Reshaping a minibinder against a DUF1667 protein

A cysteine on a β-strand lies in the middle of this binding site, with nonpolar helix side chains to one side and a histidine-bearing loop to the other. It belongs to the target, a DUF1667 domain-containing protein from the Terrabacteria group.

Target sequence: MKKIDLTCVVCPFGCLMQIELDDNDKIISVTGNTCKRGETYAENEITDPRRNICSTVRIEGSKVHNVVPVKTSSEIPKDKIFECMKEINKVVAKVPVKIGDVLISNVLGTKVDIVATNNVLD

The starting minibinder, 66 residues long: GMSLIEQAKEILKEQYGLDFESLEIILVVAPSDDPDPAAAIFKDNGKERSLSVYRDNGIVKVFLQQ

Predicted complex (target, then binder):
Amino acid sequence: MKKIDLTCVVCPFGCLMQIELDDNDKIISVTGNTCKRGETYAENEITDPRRNICSTVRIEGSKVHNVVPVKTSSEIPKDKIFECMKEINKVVAKVPVKIGDVLISNVLGTKVDIVATNNVLD
Amino acid sequence: GMSLIEQAKEILKEQYGLDFESLEIILVVAPSDDPDPAAAIFKDNGKERSLSVYRDNGIVKVFLQQ
């Protein structure tokens, strides 16, 4: 039996929850939530952890920069992060690149884009 | 010379006031021989943040996401 702490971020109230897991990492209980949405949030975080990641994309056409920093447009499944980094490493973009430009759409079928976080104009 | 990770630790301390050795690391993705770019997800005082460390025409940079 394992206990973990998780802060609910569904609403500004920010309930501190405690989750109990059995020896197979299945949820036994969720406590500390004040609403059903907090319980659902805890269950999803345990079973489908998601994270944002940032990286770089190689660029052509600039004398000053050879990469542009990029990020995921929203969280992706944690177990896809390594593959996502490999996909990002395959891309070469051409200047100009502007903040917010989508350099990879729907990466790995996640419905998440890889977007530029800086301008590289020339 | 100094490795990308060693330079990143200095940048984090000098520019962001973050001691990398004291951070709770959730995930690191780095190529083994020349980790460029390297990415990490970590907790800083209970907040999850992400960073990348990379070379841009030989200059080591850190991008730190909130």
């Amino acid at each position: 039996m394992k206990k973990i702490d998780l802060t609910c971020v569904v609403c500004p109230f920010g309930c501190l929850m405690q989750i109990e897991l059995d020896d197979n990492d299945k949820i036994i209980s969720v406590t500390g939530n004040t609403c059903k949405r907090g319980e659902t949030y805890a269950e999803n975080e345990i079973t489908d952890p998601r994270r944002n990641i940032c990286s770089t994309v190689r660029i052509e056409g600039s004398k000053v920069h050879n990469v542009v920093p990029v990020k995921t447009s929203s969280e992706i499944p944690k177990d896809k992060i390594f593959e996502c980094m490999k996909e990002i490493n395959k891309v070469v973009a051409k200047v100009p690149v502007k903040i917010g430009d989508v350099l990879i759409s729907n990466v790995l079928g996640t419905k998440v884009d890889i977007v530029a976080t800086n301008n590289v104009l020339d | 010379g100094m490795s990308l990770i060693e330079q990143a630790k200095e940048i984090l301390k000098e520019q962001y006031g973050l001691d990398f050795e004291s951070l709770e690391i959730i995930l690191v993705v780095a190529p083994s021989d020349d980790p460029d770019p390297a990415a990490a997800i970590f907790k800083d005082n209970g907040k999850e943040r992400s960073l990348s460390v990379y070379r841009d025409n030989g200059i080591v940079k850190v991008f730190l996401q909130q």

All structures and binding changes here were computed from predicted interfaces, not measured.

The starting binder met the target with its β-sheet. Its L27, V29 and A39 covered the target's helical I81, F82 and M85, while its S52 and F63 rested on the cysteine, C54. Binder E48 formed a salt bridge with target R51, and binder D56 and N57 held the loop around target H65. Each variant was compared with the best design up to that point, the parent sequence.

The first variant was S52E+D56G, both in the binder's third strand. S52 had rested on target C54, while D56 had hydrogen-bonded to target H65 and the N66 backbone and touched V67. The pair was predicted to be severely damaging and was dropped. No reliable binding pose emerged. Burying a glutamate or removing the aspartate's hydrogen bonds could each have been responsible.

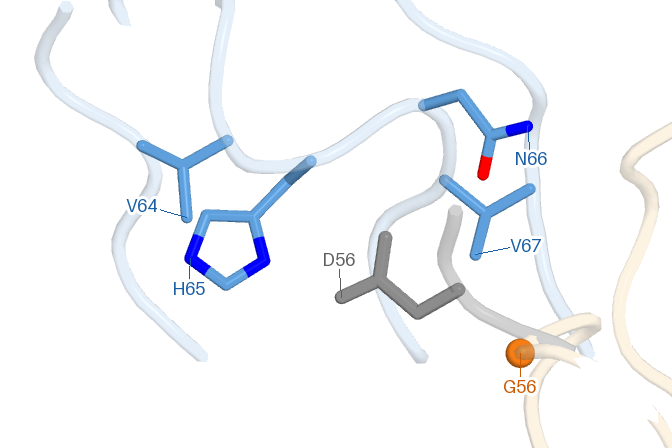
D56G laid onto the parent's pose beside target H65, N66 and V67, with the old side chain gray, the new residue orange and target residues blue. Dashes in these pictures mark polar contacts in a single prediction; the discussion ignores those that don't recur across predictions.

Next came S52A alone, which removed the hydroxyl from the serine against target C54. This variant was far superior by the score and became the parent sequence. The alanine touched both C54 and S55 of the target. Elsewhere, binder Q65 reached target C54, and binder N57 slipped off target H65. A hydroxyl is costly to bury without a hydrogen-bond partner, so a plain methyl group probably suited this spot better.

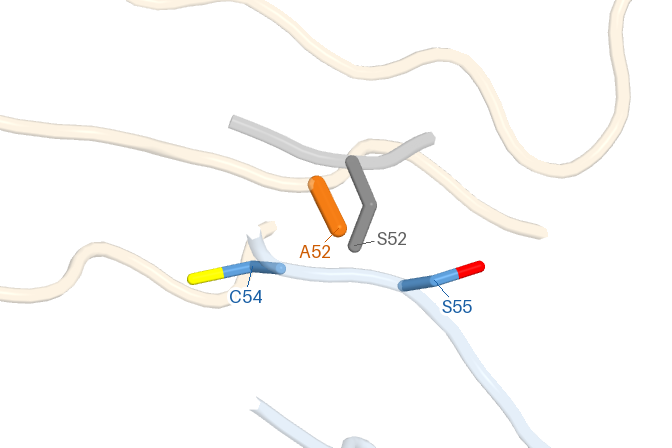
S52A beside target C54 and S55.

I26W+D56L changed a first-strand isoleucine that only grazed target R51 and K78, along with the aspartate bonded to target H65 and N66. By the score it was far inferior. The binder shifted, with W26 on target F82 and L56 against target H65, and its L27 and I41 lost their contacts. Leucine cannot supply aspartate's side-chain hydrogen bonds, and the bulky tryptophan may have pushed the sheet out of place, but their effects were not separated.

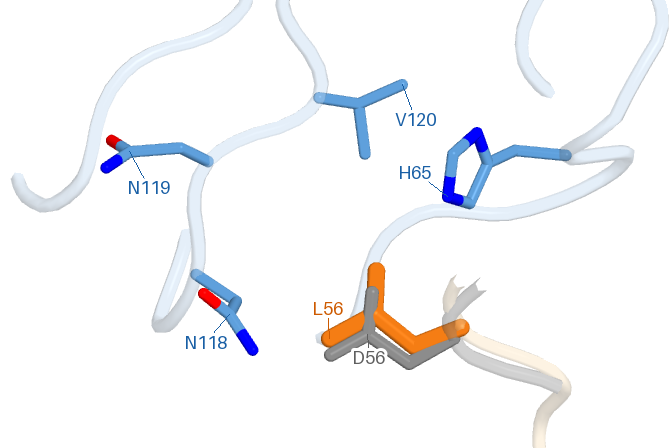
D56L near target H65, N118, N119 and V120, with the old binder laid onto the new pose.

K47R exchanged one positive side chain for another at a third-strand position with no lasting target contact. It was predicted to be tolerated, with no real gain, so the lysine stayed. The arginine found no steady partner either, which likely explains the indifference.

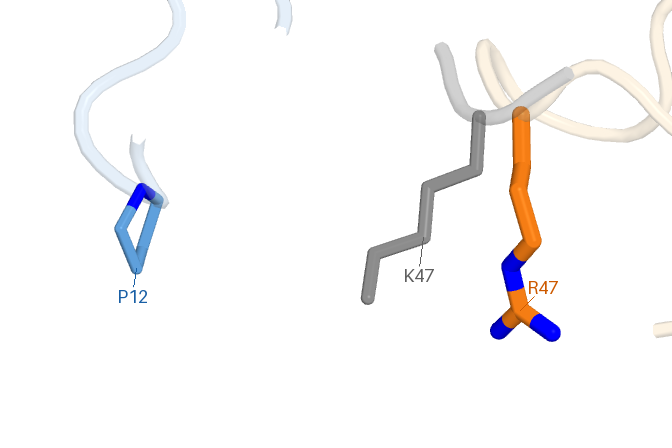
K47R with target P12.

In S50Y+N57Q, the third-strand serine had only brushed target N52, I53 and C54, whereas the loop asparagine had hydrogen-bonded to target N66 and the V64 backbone. The combination came out far inferior by the score, and the binder could not be placed with confidence. Tyrosine may have been too large to sit over the target strand, or the longer glutamine may have misaligned the loop's hydrogen bonds.

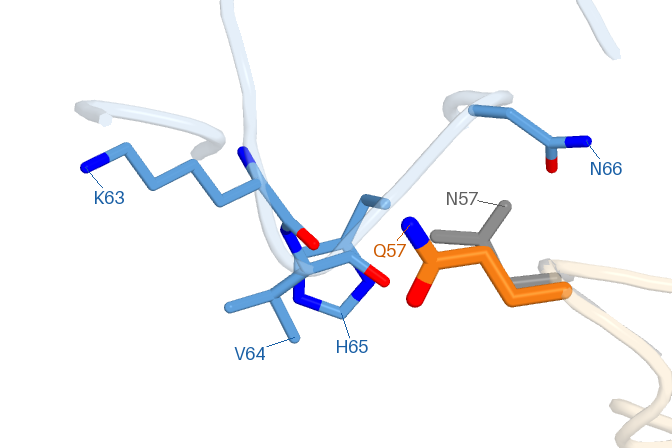
N57Q laid onto the parent's pose beside target K63, V64, H65 and N66.

L27V shortened the first-strand leucine that leaned on target I81. The score put it about level with the parent sequence, which kept its leucine. Valine still touched target I81 and added K78, and binder S50 settled against target I53. This part of the helix seemed content with either aliphatic side chain.

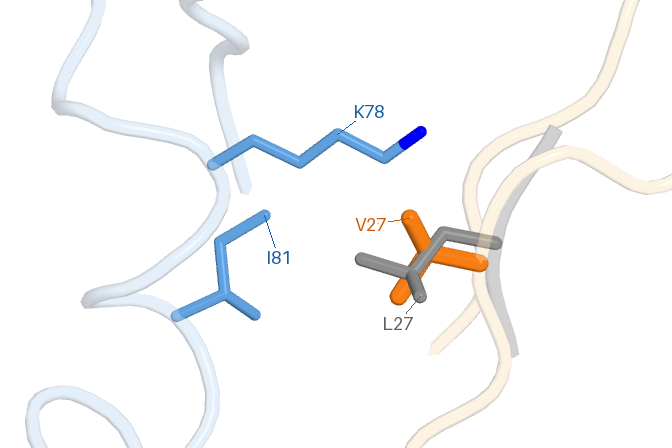
L27V beside target K78 and I81.

A52I put a larger, branched side chain in place of the alanine lying on target C54 and S55. It was predicted to be strongly damaging. Isoleucine kept both contacts and even reached target T56, so touching more residues did not make a better interface. With alanine ahead of both serine and isoleucine, the position appeared to need something small as well as nonpolar, perhaps to let the sheet lie close to the target strand.

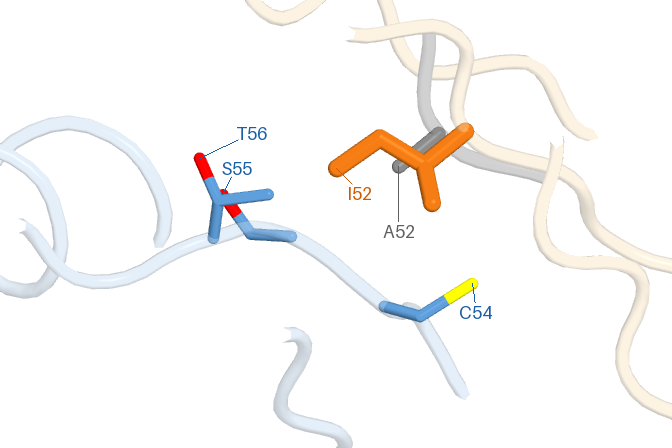
A52I against target C54, S55 and T56.

In the fourth strand, Q65I replaced a glutamine that touched target C54 and K71. The substitution was predicted to be tolerated but no improvement, and it was not kept. Isoleucine held those contacts and added target N52, whose backbone also gained a hydrogen bond from binder S50. Binder I41 left target I53, however, so gains and losses may have cancelled.

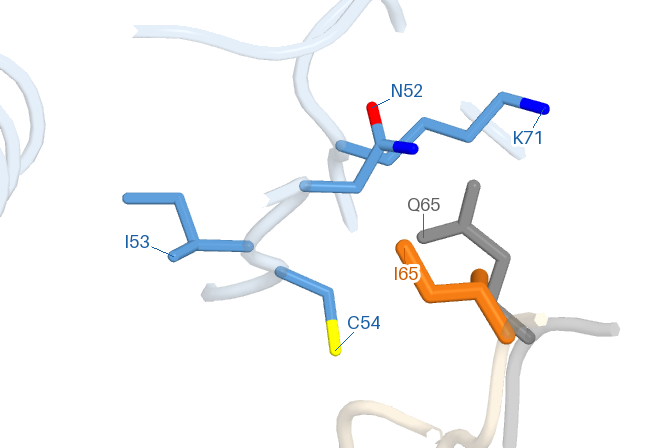
Q65I among target N52, I53, C54 and K71.

G46S added a side chain to a loop glycine that had no regular contact with the target. The variant was far inferior by the score and yielded no trustworthy pose. Contacts do not explain this. Glycine can adopt backbone angles that strain other residues, so the binder's own turn may have depended on it.

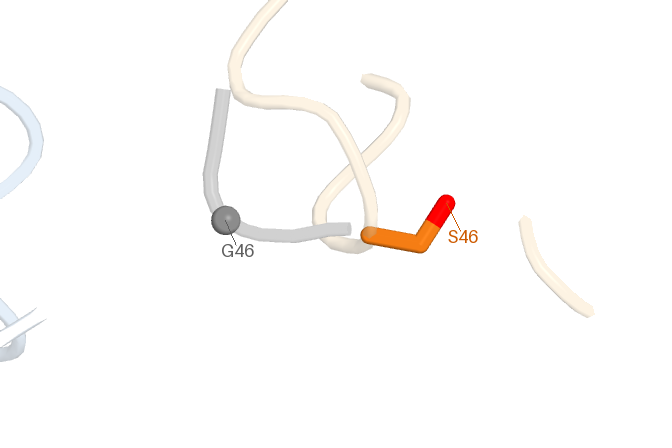
G46S laid onto the parent's pose, with no target residue close enough to draw.

P31Q+A39T altered a loop proline without a steady target partner and a second-strand alanine that sat on target M85. Together they were predicted to be advantageous, and both entered the parent sequence. T39 stayed on the methionine, and Q31 made no lasting contact. The gains appeared in the loop between them, where binder P35 met target R58 and V67, and binder D36 formed a salt bridge with that arginine. Removing the proline may have let the loop settle onto the target, although the threonine could also have contributed.

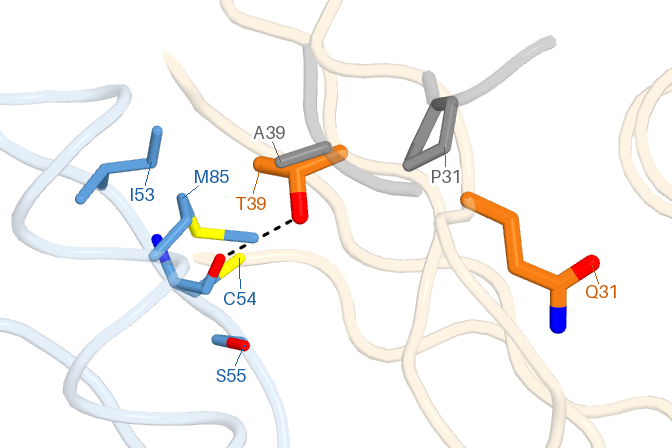
P31Q and A39T with target I53, C54, S55 and M85.

Within that loop, S32E placed a negative charge where serine had only skimmed target N89. The result was inferior by the score. Glutamate found no stable partner, binder P35 came off target R58 and V67, and binder L27 lost target I81. In this parent sequence, the substitution seemed to disturb the loop's placement while offering nothing in return.

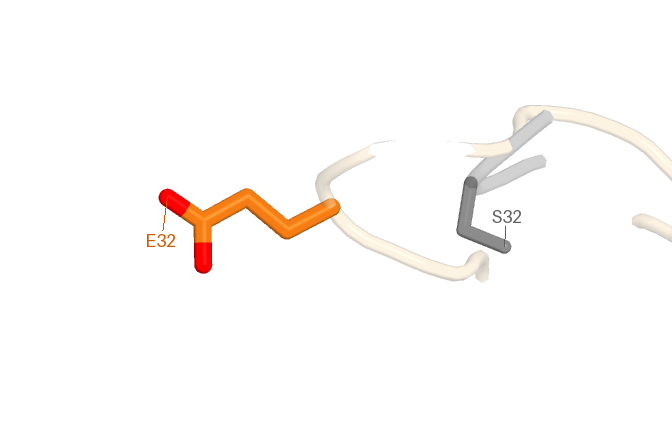
S32E with the old binder laid onto the new pose and no target residue within drawing range.

T39M+N57R lengthened both the threonine on target M85 and the asparagine bonded to target V64 and N66. Superior by the score, this variant became the next parent sequence. M39 spanned target I53, C54 and M85, although binder I41 gave up I53. R57 lay along the target loop from K63 to N66, kept the backbone hydrogen bond to N66 and bonded to the backbones of S62 and K63. Flexible methionine plausibly filled space between strand and helix, and arginine is well suited to reaching backbone carbonyls, but neither can take the credit alone.

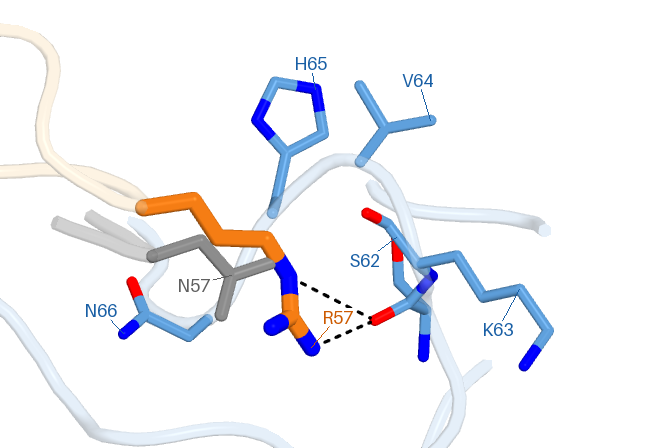
N57R along target S62, K63, V64, H65 and N66.

S32E was then tried in the updated parent sequence, where the serine again lay at the fringe of target N89. This time it was predicted to be tolerated, without enough benefit to be kept. The glutamate hydrogen-bonded to that asparagine, an exposed bond that probably gained little over bonding to water. Its effect apparently depended on the surrounding sequence, though it helped in neither setting.

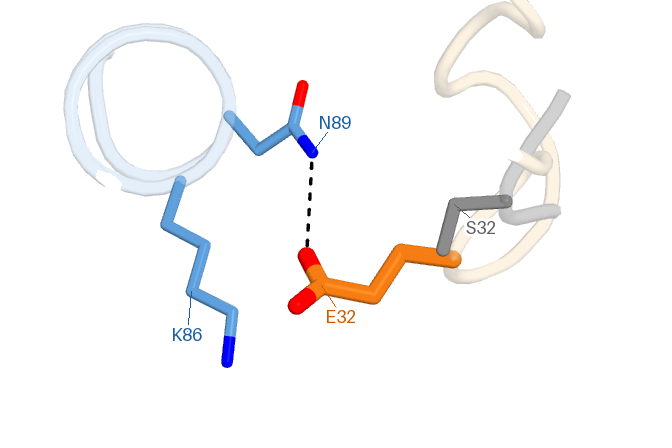
S32E near target K86 and N89.

D33P+D34E changed two loop aspartates, each in only glancing contact with target R58. The pair was predicted to be damaging. Both new residues remained just as marginal to the arginine, so the contacts offer no explanation. One possibility is that proline restricted the loop to a less suitable shape.

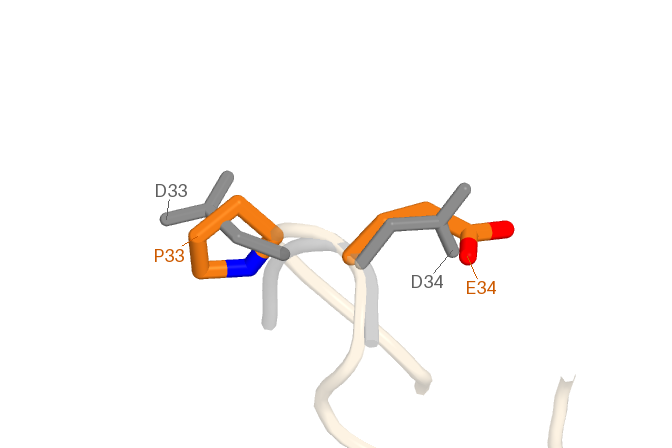
D33P and D34E, with no target residue near enough to show.

Further along, D36N+P37R replaced the aspartate that paired with target R58 and touched N89, and the proline resting on target S55 and T56. The score placed it far below the parent sequence. R37 hydrogen-bonded to target T56 and N89, and other hydrogen bonds appeared elsewhere, but the salt bridge vanished. Binder P35 also lost its contacts, and binder M39 left target C54. Removing a negative charge while putting a positive one next to target R58 probably outweighed the new bonds, and losing the proline may have added to the cost.

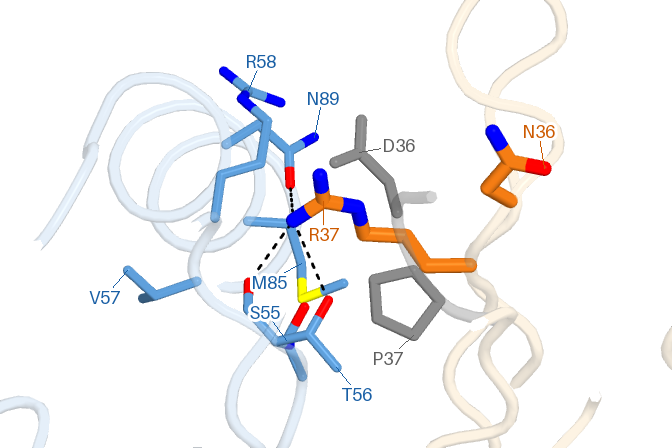
D36N and P37R with target S55, T56, R58 and N89.

Y54Q+D56H changed the third-strand tyrosine lying over target T56 and V67, and the aspartate bonded to target H65 and N66. This was predicted to be heavily damaging. Q54 retained only target V67, while H56 bonded to target N66 but lost H65 and V67. Binder R57 let go of target S62 and K63, and new contacts from binder F63 and Q65 did not compensate. The likely costs were the missing aromatic surface and a looser hold on the target loop, in unknown proportions.

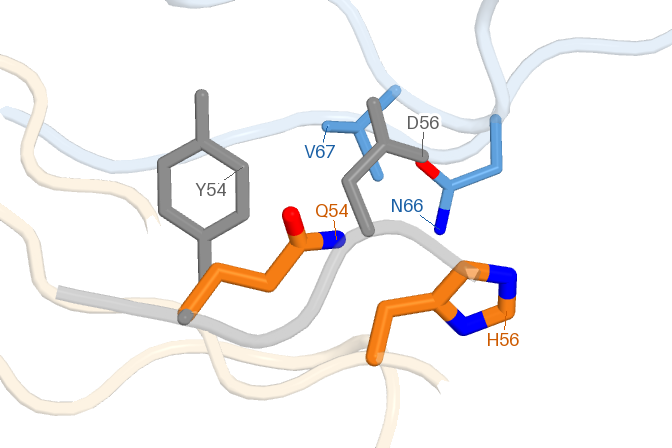
Y54Q and D56H beside target N66 and V67, with the old binder laid onto the new pose.

P37S changed only the loop proline on target S55 and T56. It was far inferior by the score. Serine hardly reached either residue, binder P35 left target R58 and V67, and target N89 traded binder D36 for Q31 and D34. The proline ring probably both supplied contact surface and shaped the loop, which would fit P35 losing its hold in both variants that replaced P37.

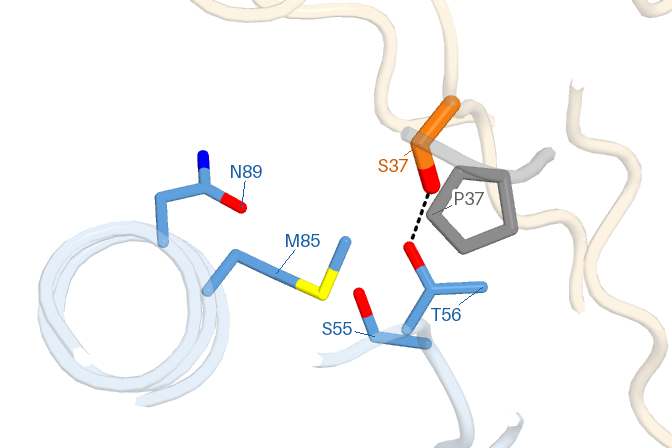
P37S near target S55, T56, M85 and N89.

The best design overall was the one reached with T39M+N57R. It carried P31Q+A39M+S52A+N57R relative to the start, was far superior to it by the score, and had a confidently predicted interface.

Its sequence: GMSLIEQAKEILKEQYGLDFESLEIILVVAQSDDPDPAMAIFKDNGKERSLAVYRDRGIVKVFLQQ

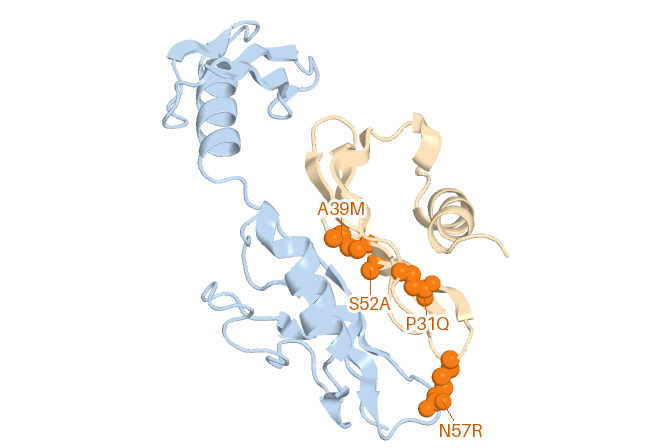
The final complex, with the target pale blue, the binder pale orange and side chains that differ from the start as orange spheres.

Against this target, the predictions favor a sheet lying close over C54, with a small nonpolar residue at binder position 52. Alanine there was the only gain traced to a single substitution. Around it, they favor nonpolar cover: binder L27 (or valine) and V29 on the target helix, M39 between target I53 and M85, and the rings of Y54 and F63 over target V67 and P69 respectively. At the edges, the preferred design sets binder E48 and D36 against target R51 and R58, and binder D56 and R57 against the target loop from S62 to N66. Support for positions 36, 39, 54, 56 and 57 comes only from paired substitutions, and 29, 48 and 63 were never varied.

The predictions also favor keeping binder P37 and G46, probably for the backbone shapes they allow, while positions 47 and 65 showed some latitude. They argue against bulk or polarity at binder position 52 and, less directly, against giving up binder D56 or bringing positive charge close to target R58.